# Mutating an antibody against PTS sugar transporter subunit IIA

The target was subunit IIA of a PTS sugar transporter from Lacticaseibacillus, part of a bacterial system that couples sugar uptake to phosphorylation.

Target sequence: MEIRPDQIKLDFDVESYRDALGQLCADFRKQGLVDAEYYEEILSREKRYPTGFKFPSVGVAIPHTDYNPYKRRGIMVARLKAPVLVRRIDVPSEEIPVSFILLTLPDGGHAQLDFLMNMISVFKNESKVKVLETTKNTELMADILNGR

The binder was an antibody Fv with a heavy chain (HC) and a light chain (LC).

Starting sequences: VH: EVQLQESGPSLVKPSQTLSLTCSVTGDSISSDDLSWIRKFPGNKLEYMGYIWDKEHTNYHPSLKSRISITRDTSKNQHYLQLSSVTTEDTATYYCANDGDVYWGEGTLVTVSA VL: DIVLTQSPATLSVTPGDSVSLSCRASQSVSFLLHWYQQKSHESPRLLIKYILFLMSGIPSRFSGSGSGTDFTLSINSVETEDFGMYFCQQASYHYPTFGGGTKLEIK

Predicted structure:
Amino acid sequence: MEIRPDQIKLDFDVESYRDALGQLCADFRKQGLVDAEYYEEILSREKRYPTGFKFPSVGVAIPHTDYNPYKRRGIMVARLKAPVLVRRIDVPSEEIPVSFILLTLPDGGHAQLDFLMNMISVFKNESKVKVLETTKNTELMADILNGR
Amino acid sequence: EVQLQESGPSLVKPSQTLSLTCSVTGDSISSDDLSWIRKFPGNKLEYMGYIWDKEHTNYHPSLKSRISITRDTSKNQHYLQLSSVTTEDTATYYCANDGDVYWGEGTLVTVSA
Amino acid sequence: DIVLTQSPATLSVTPGDSVSLSCRASQSVSFLLHWYQQKSHESPRLLIKYILFLMSGIPSRFSGSGSGTDFTLSINSVETEDFGMYFCQQASYHYPTFGGGTKLEIK
Repeated sequence: MEIRPDQIKLDFDVESYRDALGQLCADFRKQGLVDAEYYEEILSREKRYPTGFKFPSVGVAIPHTDYNPYKRRGIMVARLKAPVLVRRIDVPSEEIPVSFILLTLPDGGHAQLDFLMNMISVFKNESKVKVLETTKNTELMADILNGR
Repeated sequence: EVQLQESGPSLVKPSQTLSLTCSVTGDSISSDDLSWIRKFPGNKLEYMGYIWDKEHTNYHPSLKSRISITRDTSKNQHYLQLSSVTTEDTATYYCANDGDVYWGEGTLVTVSA
Repeated sequence: DIVLTQSPATLSVTPGDSVSLSCRASQSVSFLLHWYQQKSHESPRLLIKYILFLMSGIPSRFSGSGSGTDFTLSINSVETEDFGMYFCQQASYHYPTFGGGTKLEIK
């Protein structure tokens, strides 16, 4: 699964994690990738199975659901203008500041797990994160996120 | 630290309604998500259902006609009601929250005449 | 309903042995597969989320793997505190279900 520069949002301005999810899900719906129920499914999943990953220098949320009504592929990477609080995946009683949201429409199977493992590898690398946090070059960001 | 405690009767007669309360305490930032799971004699687990807000529930298909999960956010309490119980509903009942990460101690409910 | 079949039903081992517990799904569950431990007189404890992510505080001797419909929980060098029941759970948006469990016991 490859991330393209047009799937990256810079300086994404949101008031909360819920606001961020609402805007991203609305964008998928505007693209015709999902129906009106997708937002509720993402909210439901995040309430039950929060996805805040705490990396050495950054917090990342990876909201997901296996609900894919039109069986489409989709990726959005949002770098937030200001961090939002997200519950931590391994200690869900804690919140962490998150600066990146990675939203995908999974097609099922190994591609989704491979994507998640690649993202974890990228965000564990503090040098790559430093570039991802500051650059305005979305082609460079896509190369880094794709493992190049 | 998040703590959950089930409470309610330990003995219920057949055909009655089983009512249990789950109290959530500690430094939890989420009180919206709660599930009920039961363990039958013989160590089989059954996911009974969950609620993530007062309008959104998902119930085990075989229980839909007789189960209700509700909450009172002002008390940090959730409630399980299971109507028309039979001896096959004898089990240890657990509540859990945050995607089943934090669990109560469980309460044994026996359904017997 | 997605049925999860765990095997073996009982696994008898000596502390220090390395073991693998199997969970097979009746249809693909993507990566929404979790593992729980339940010791005698205790509540279930979430060990692993999403096939392979260890929860905070879980010893590194536990690991998970799998793809498609076949999933494995591995314990490297079993310790006496590891004996008990192990359950897999699928968490698809349809409805969560548990496997029948594997009892890990001392030989």

The site spanned a helix carrying R45 and R48, loops around H64 and P92, and a second helix bearing L113 and L116. Numbering runs sequentially along each chain. Antibody residues are marked HC or LC, and unmarked residues belong to the target.

Nothing was measured in the lab: all structures and effects came from computation. Each variant was built on the best design so far, the incumbent, and compared with it.

## The heavy-chain loops and their light-chain neighbours

HC H56I was predicted to be very harmful. Neither histidine nor isoleucine at this CDR-H2 position made steady contact with the target. Elsewhere, LC L52 lost its contact with L113, while hydrogen bonds appeared from HC S35 to R48 and from LC Y50 to the Y49 backbone. These shifts did not explain so large a setback, and the starting design remained the incumbent.

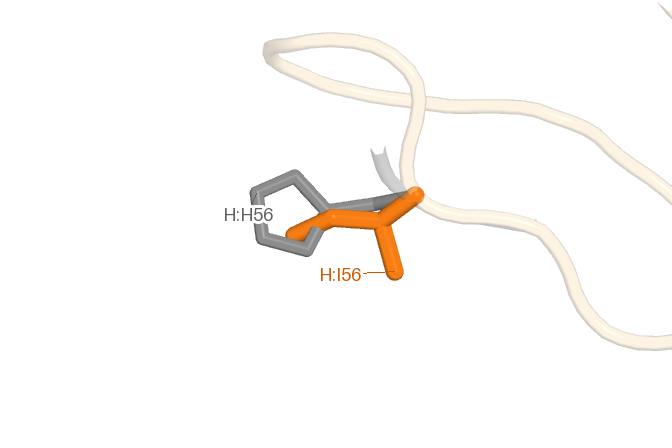
HC H56I, with the old binder laid onto the new pose, the old side chain gray and the new one orange; target residues, blue in these close-ups, are too distant to appear here. In every panel, a dashed line is a polar contact in that particular model; the text counts only contacts that most of the models share.

Pairing HC G99L with LC L52K also proved very harmful in the prediction. HC G99, in CDR-H3, had formed a backbone hydrogen bond with R48, and LC L52, in CDR-L2, had rested against L113 and M117. The variant could not be placed reliably on the target. Leucine may have crowded a close backbone approach, or lysine may have suited its hydrophobic neighbours poorly.

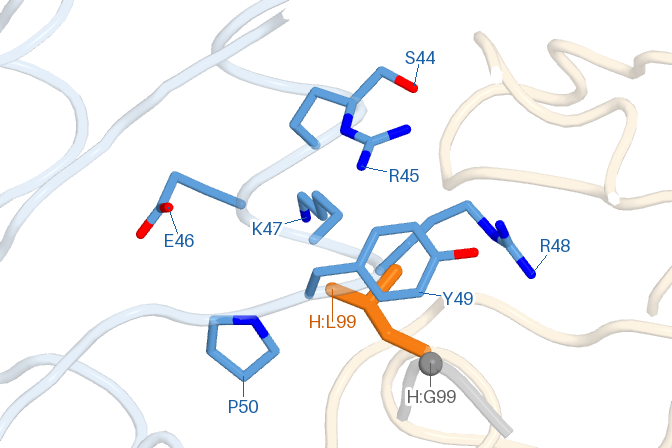
HC G99L, with the variant laid onto the earlier design's pose, beside the target stretch from S44 to P50.

HC D33W with LC A91L was predicted to be strongly harmful. HC D33, in CDR-H1, had made a salt bridge to R48. LC A91, in CDR-L3, had touched Y49 and hydrogen-bonded to R45 through its backbone. No dependable complex emerged. Tryptophan could not supply the lost charge, and both replacements added bulk, so either could have been responsible.

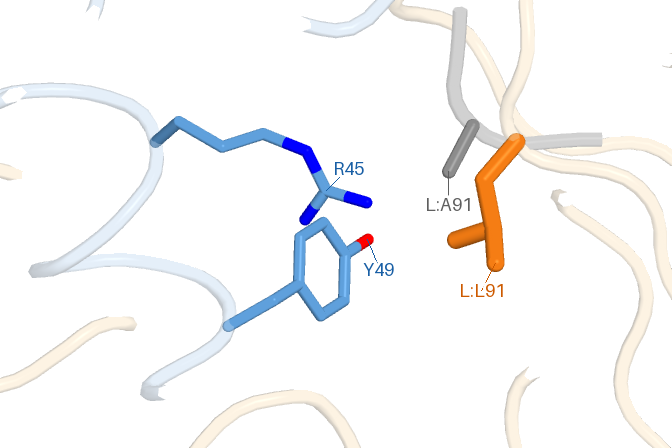
LC A91L near target R45 and Y49.

For HC D32Y with LC S56N, the predicted effect was again very harmful. HC D32 had only grazed K47, while LC S56 had lain against D90. The modelled binding arrangement became uncertain, which such modest original contacts did little to explain. The variant was set aside.

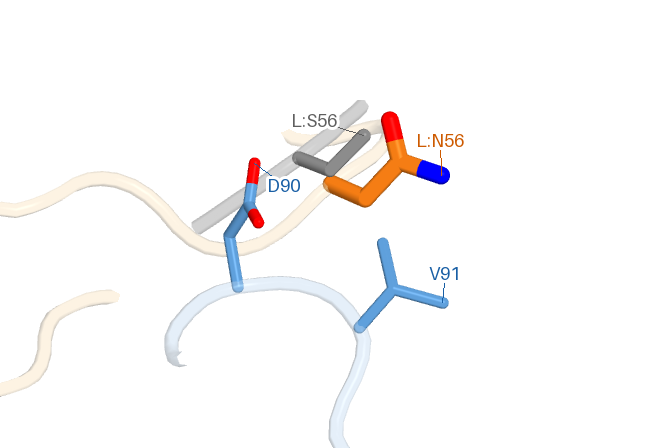
LC S56N beside target D90 and V91.

## Around R87 and the adjoining loop

HC I29V together with HC Y50R was predicted to be severely harmful. HC I29, in CDR-H1, had lain across R87, S93 and E95, and HC Y50, in CDR-H2, had leaned on R48. There was no trustworthy pose to inspect. Putting an arginine beside R48 plausibly introduced repulsion, although the shorter valine could also have contributed.

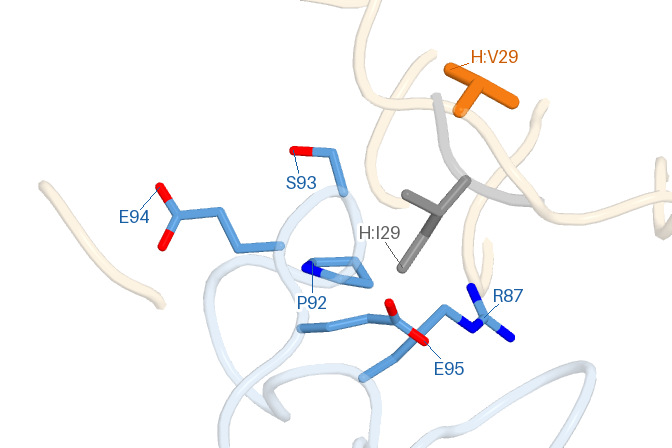
HC I29V, with the variant laid onto the earlier design's pose, near target R87, S93 and E95.

The combination of HC I29Y and HC V101S came out as harmful in the prediction. Tyrosine kept contact with R87 and E95 and added a hydrogen bond to E95, but no longer touched S93. In CDR-H3, serine only brushed P92, which valine had covered. HC D98 also lost contact with P92, and HC Y102 stopped packing against S93. New hydrogen bonds, including those from LC Y50 to the target backbone, apparently did not repay the looser fit over this loop. The starting design stayed in place.

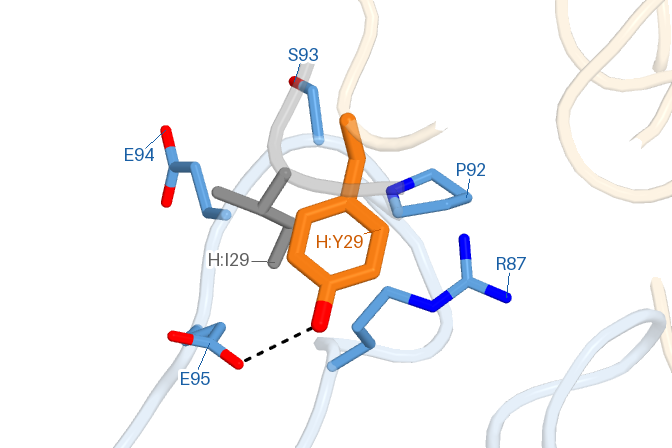
HC I29Y among target R87, P92, S93, E94 and E95.

## The surface around H64

LC F31I was predicted to be helpful. Phenylalanine at this CDR-L1 position had touched H64, Q112 and L116; isoleucine kept the first two and reached L113 instead of L116. Nearby, LC S28 gained a hydrogen bond to the G108 backbone and LC L32 met T65. LC F53 traded I120 for I89, and LC Y93 stopped packing against D66. The smaller hydrophobic side chain may have let the light chain settle more comfortably. This variant became the incumbent.

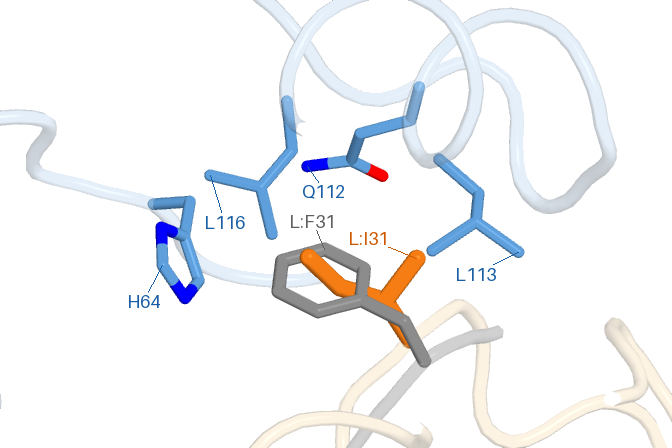
LC F31I against target H64, Q112, L113 and L116.

HC D53R with LC Y50S was predicted to do serious harm. HC D53, in CDR-H2, had no lasting target contact, whereas LC Y50, in CDR-L2, had sat against H64 and I89. The variant found no convincing position on the target. Removing the aromatic ring could have left a gap, but the accompanying charge reversal could not be ruled out as a cause.

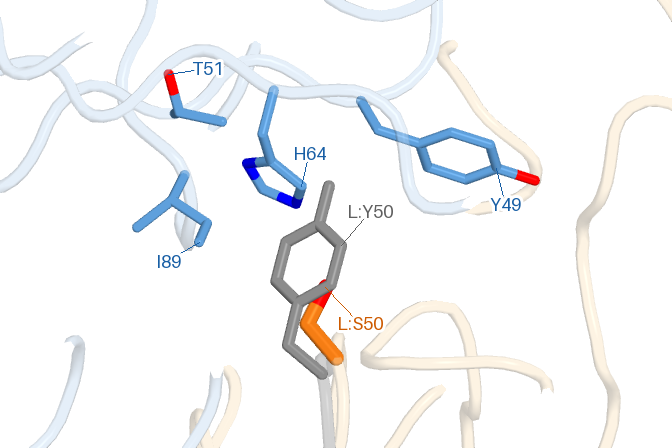
LC Y50S near target Y49, T51, H64 and I89.

On its own, LC I31K was very harmful according to the prediction. Isoleucine had fitted among H64, Q112 and L113, and with lysine the complex could no longer be modelled with confidence. Since phenylalanine and isoleucine had both been accommodated, the likely problem was a charged group in a spot suited to nonpolar packing. LC I31 was retained.

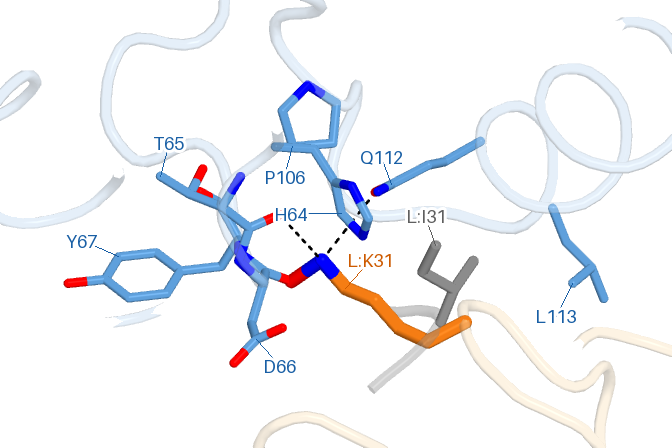
LC I31K with surrounding target residues, including H64, D66, Q112 and L113.

## The charged patches near E95 and R45

HC I29E plus LC S92A was predicted to be harmful. In the incumbent, HC I29 had touched R87, S93, E94 and E95; glutamate held none of these contacts steadily, perhaps because the two target glutamates repelled it. At LC 92, in CDR-L3, serine and alanine both just skimmed R45 and D66. LC L32 lost T65, while LC Y93 regained packing against D66. The contacts pointed toward HC I29E as the cause, though it was not tested alone.

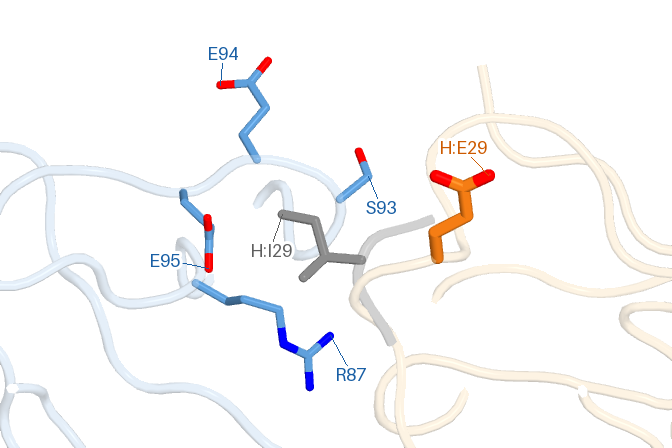
HC I29E beside target R87, S93, E94 and E95.

The prediction for LC L32D with LC F53I was a helpful one. LC L32, in CDR-L1, had lain against R45, T65 and D66. Aspartate instead formed a salt bridge with R45 and a hydrogen bond to H64, at the price of sitting near the like-charged D66. In CDR-L2, isoleucine kept contact with target F53 but gave up I89 and D90. Hydrogen bonds from LC S28, LC S30 and LC K49 also disappeared. Better charge pairing may have outweighed these losses, but the two mutations were never separated. Both entered the incumbent.

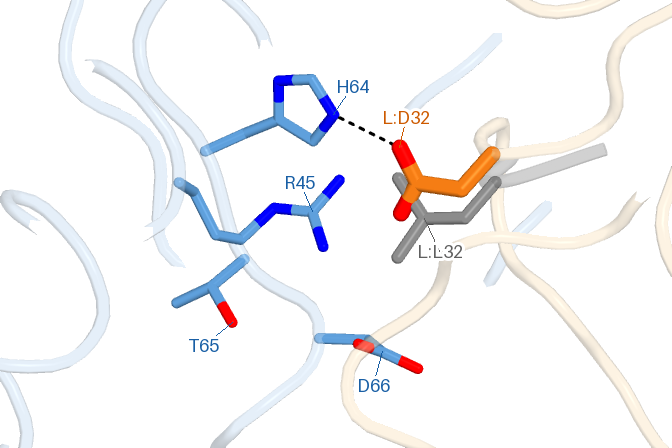
LC L32D among target R45, H64, T65 and D66.

## The R48 and L113 helices

HC S35T with LC L52V was predicted to be harmful. Threonine in CDR-H1 made a hydrogen bond to R48, which serine had scarcely reached. Valine kept L113 but lost the M117 contact that leucine had made. LC S67 picked up H110, while HC I29 lost R87 and HC Y102 lost a hydrogen bond to the S93 backbone. Valine may have been too small to cover the helix well, although the heavy-chain losses could also have mattered. Neither mutation was kept.

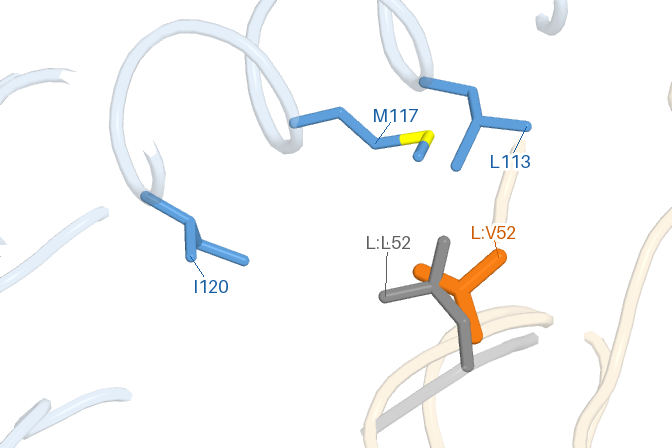
LC L52V facing target L113, M117 and I120.

A large harmful effect was predicted for HC D33V with LC Y93T. Valine touched K47 and R48 but could not reproduce the aspartate's salt bridge. LC Y93, in CDR-L3, had covered E41, D66 and Y67 and made a backbone hydrogen bond to D66; threonine kept only a glancing contact with D66. HC W52 also lost R48, and HC I29 lost R87. Removing a charge pair and a broad aromatic contact together probably explained the decline, and the incumbent stood.

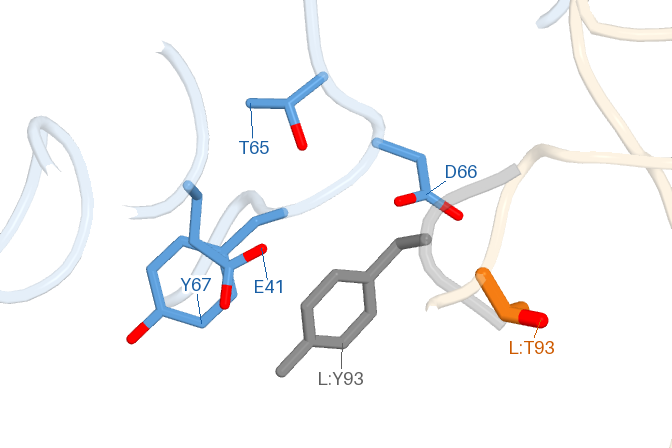
LC Y93T near target E41, T65, D66 and Y67.

LC L52I combined with LC A91V was predicted to be helpful. Isoleucine at LC 52 kept L113 and exchanged M117 for L116, so M117 itself appeared dispensable. Valine at LC 91 preserved both the backbone hydrogen bond to R45 and the contact with Y49. LC H34 now also touched Y49, and LC K49 recovered its hydrogen bond to the I89 backbone. These modest changes in hydrophobic shape may have tightened the fit, though neither could be credited alone. The variant became the incumbent.

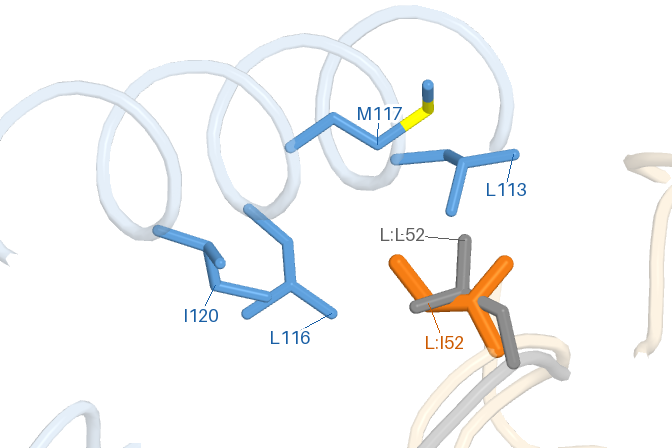
LC L52I facing target L113, L116, M117 and I120.

## The whole interface

The best design overall carried LC F31I, L32D, L52I, F53I and A91V, with the heavy chain unchanged. It was predicted to be a large improvement on the start, and its interface was modelled with confidence.

Final sequences: VH: EVQLQESGPSLVKPSQTLSLTCSVTGDSISSDDLSWIRKFPGNKLEYMGYIWDKEHTNYHPSLKSRISITRDTSKNQHYLQLSSVTTEDTATYYCANDGDVYWGEGTLVTVSA VL: DIVLTQSPATLSVTPGDSVSLSCRASQSVSIDLHWYQQKSHESPRLLIKYIIILMSGIPSRFSGSGSGTDFTLSINSVETEDFGMYFCQQVSYHYPTFGGGTKLEIK

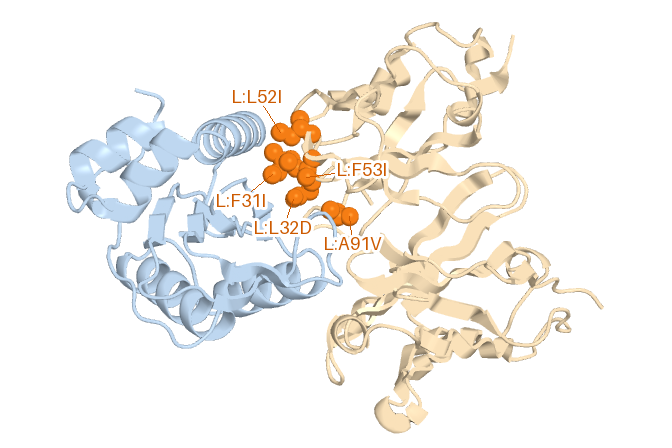
The whole final complex, with the target pale blue, the binder pale orange and side chains that differ from the start shown as orange spheres.

The predictions favored acidic partners for the target's arginines: HC D33 and HC D100 for R48, HC D98 for R87, and LC D32 for R45. Around R48 they retained aromatic HC Y47, HC Y50 and HC W52, along with the close backbone approach of HC G99. The stretch from R87 to E95 was best covered by HC I29, HC V101 and HC Y102.

On the light chain, the predictions favored isoleucine at LC 31, LC 52 and LC 53, facing the L113 helix and target F53. They also favored a compact valine at LC 91 against Y49, and tyrosines at LC 50 and LC 93 over H64 and D66.

The clearest things to avoid were lysine at LC 31 and isoleucine at HC 56, the latter for reasons the contacts did not reveal. Paired mutations suggested, less firmly, avoiding the loss of the HC D33 charge, smaller replacements for the interface tyrosines, bulk at HC 99, lysine at LC 52, and like charges facing R48 or E95. An extra hydrogen bond was not enough to make a variant better in these predictions when packing was lost elsewhere.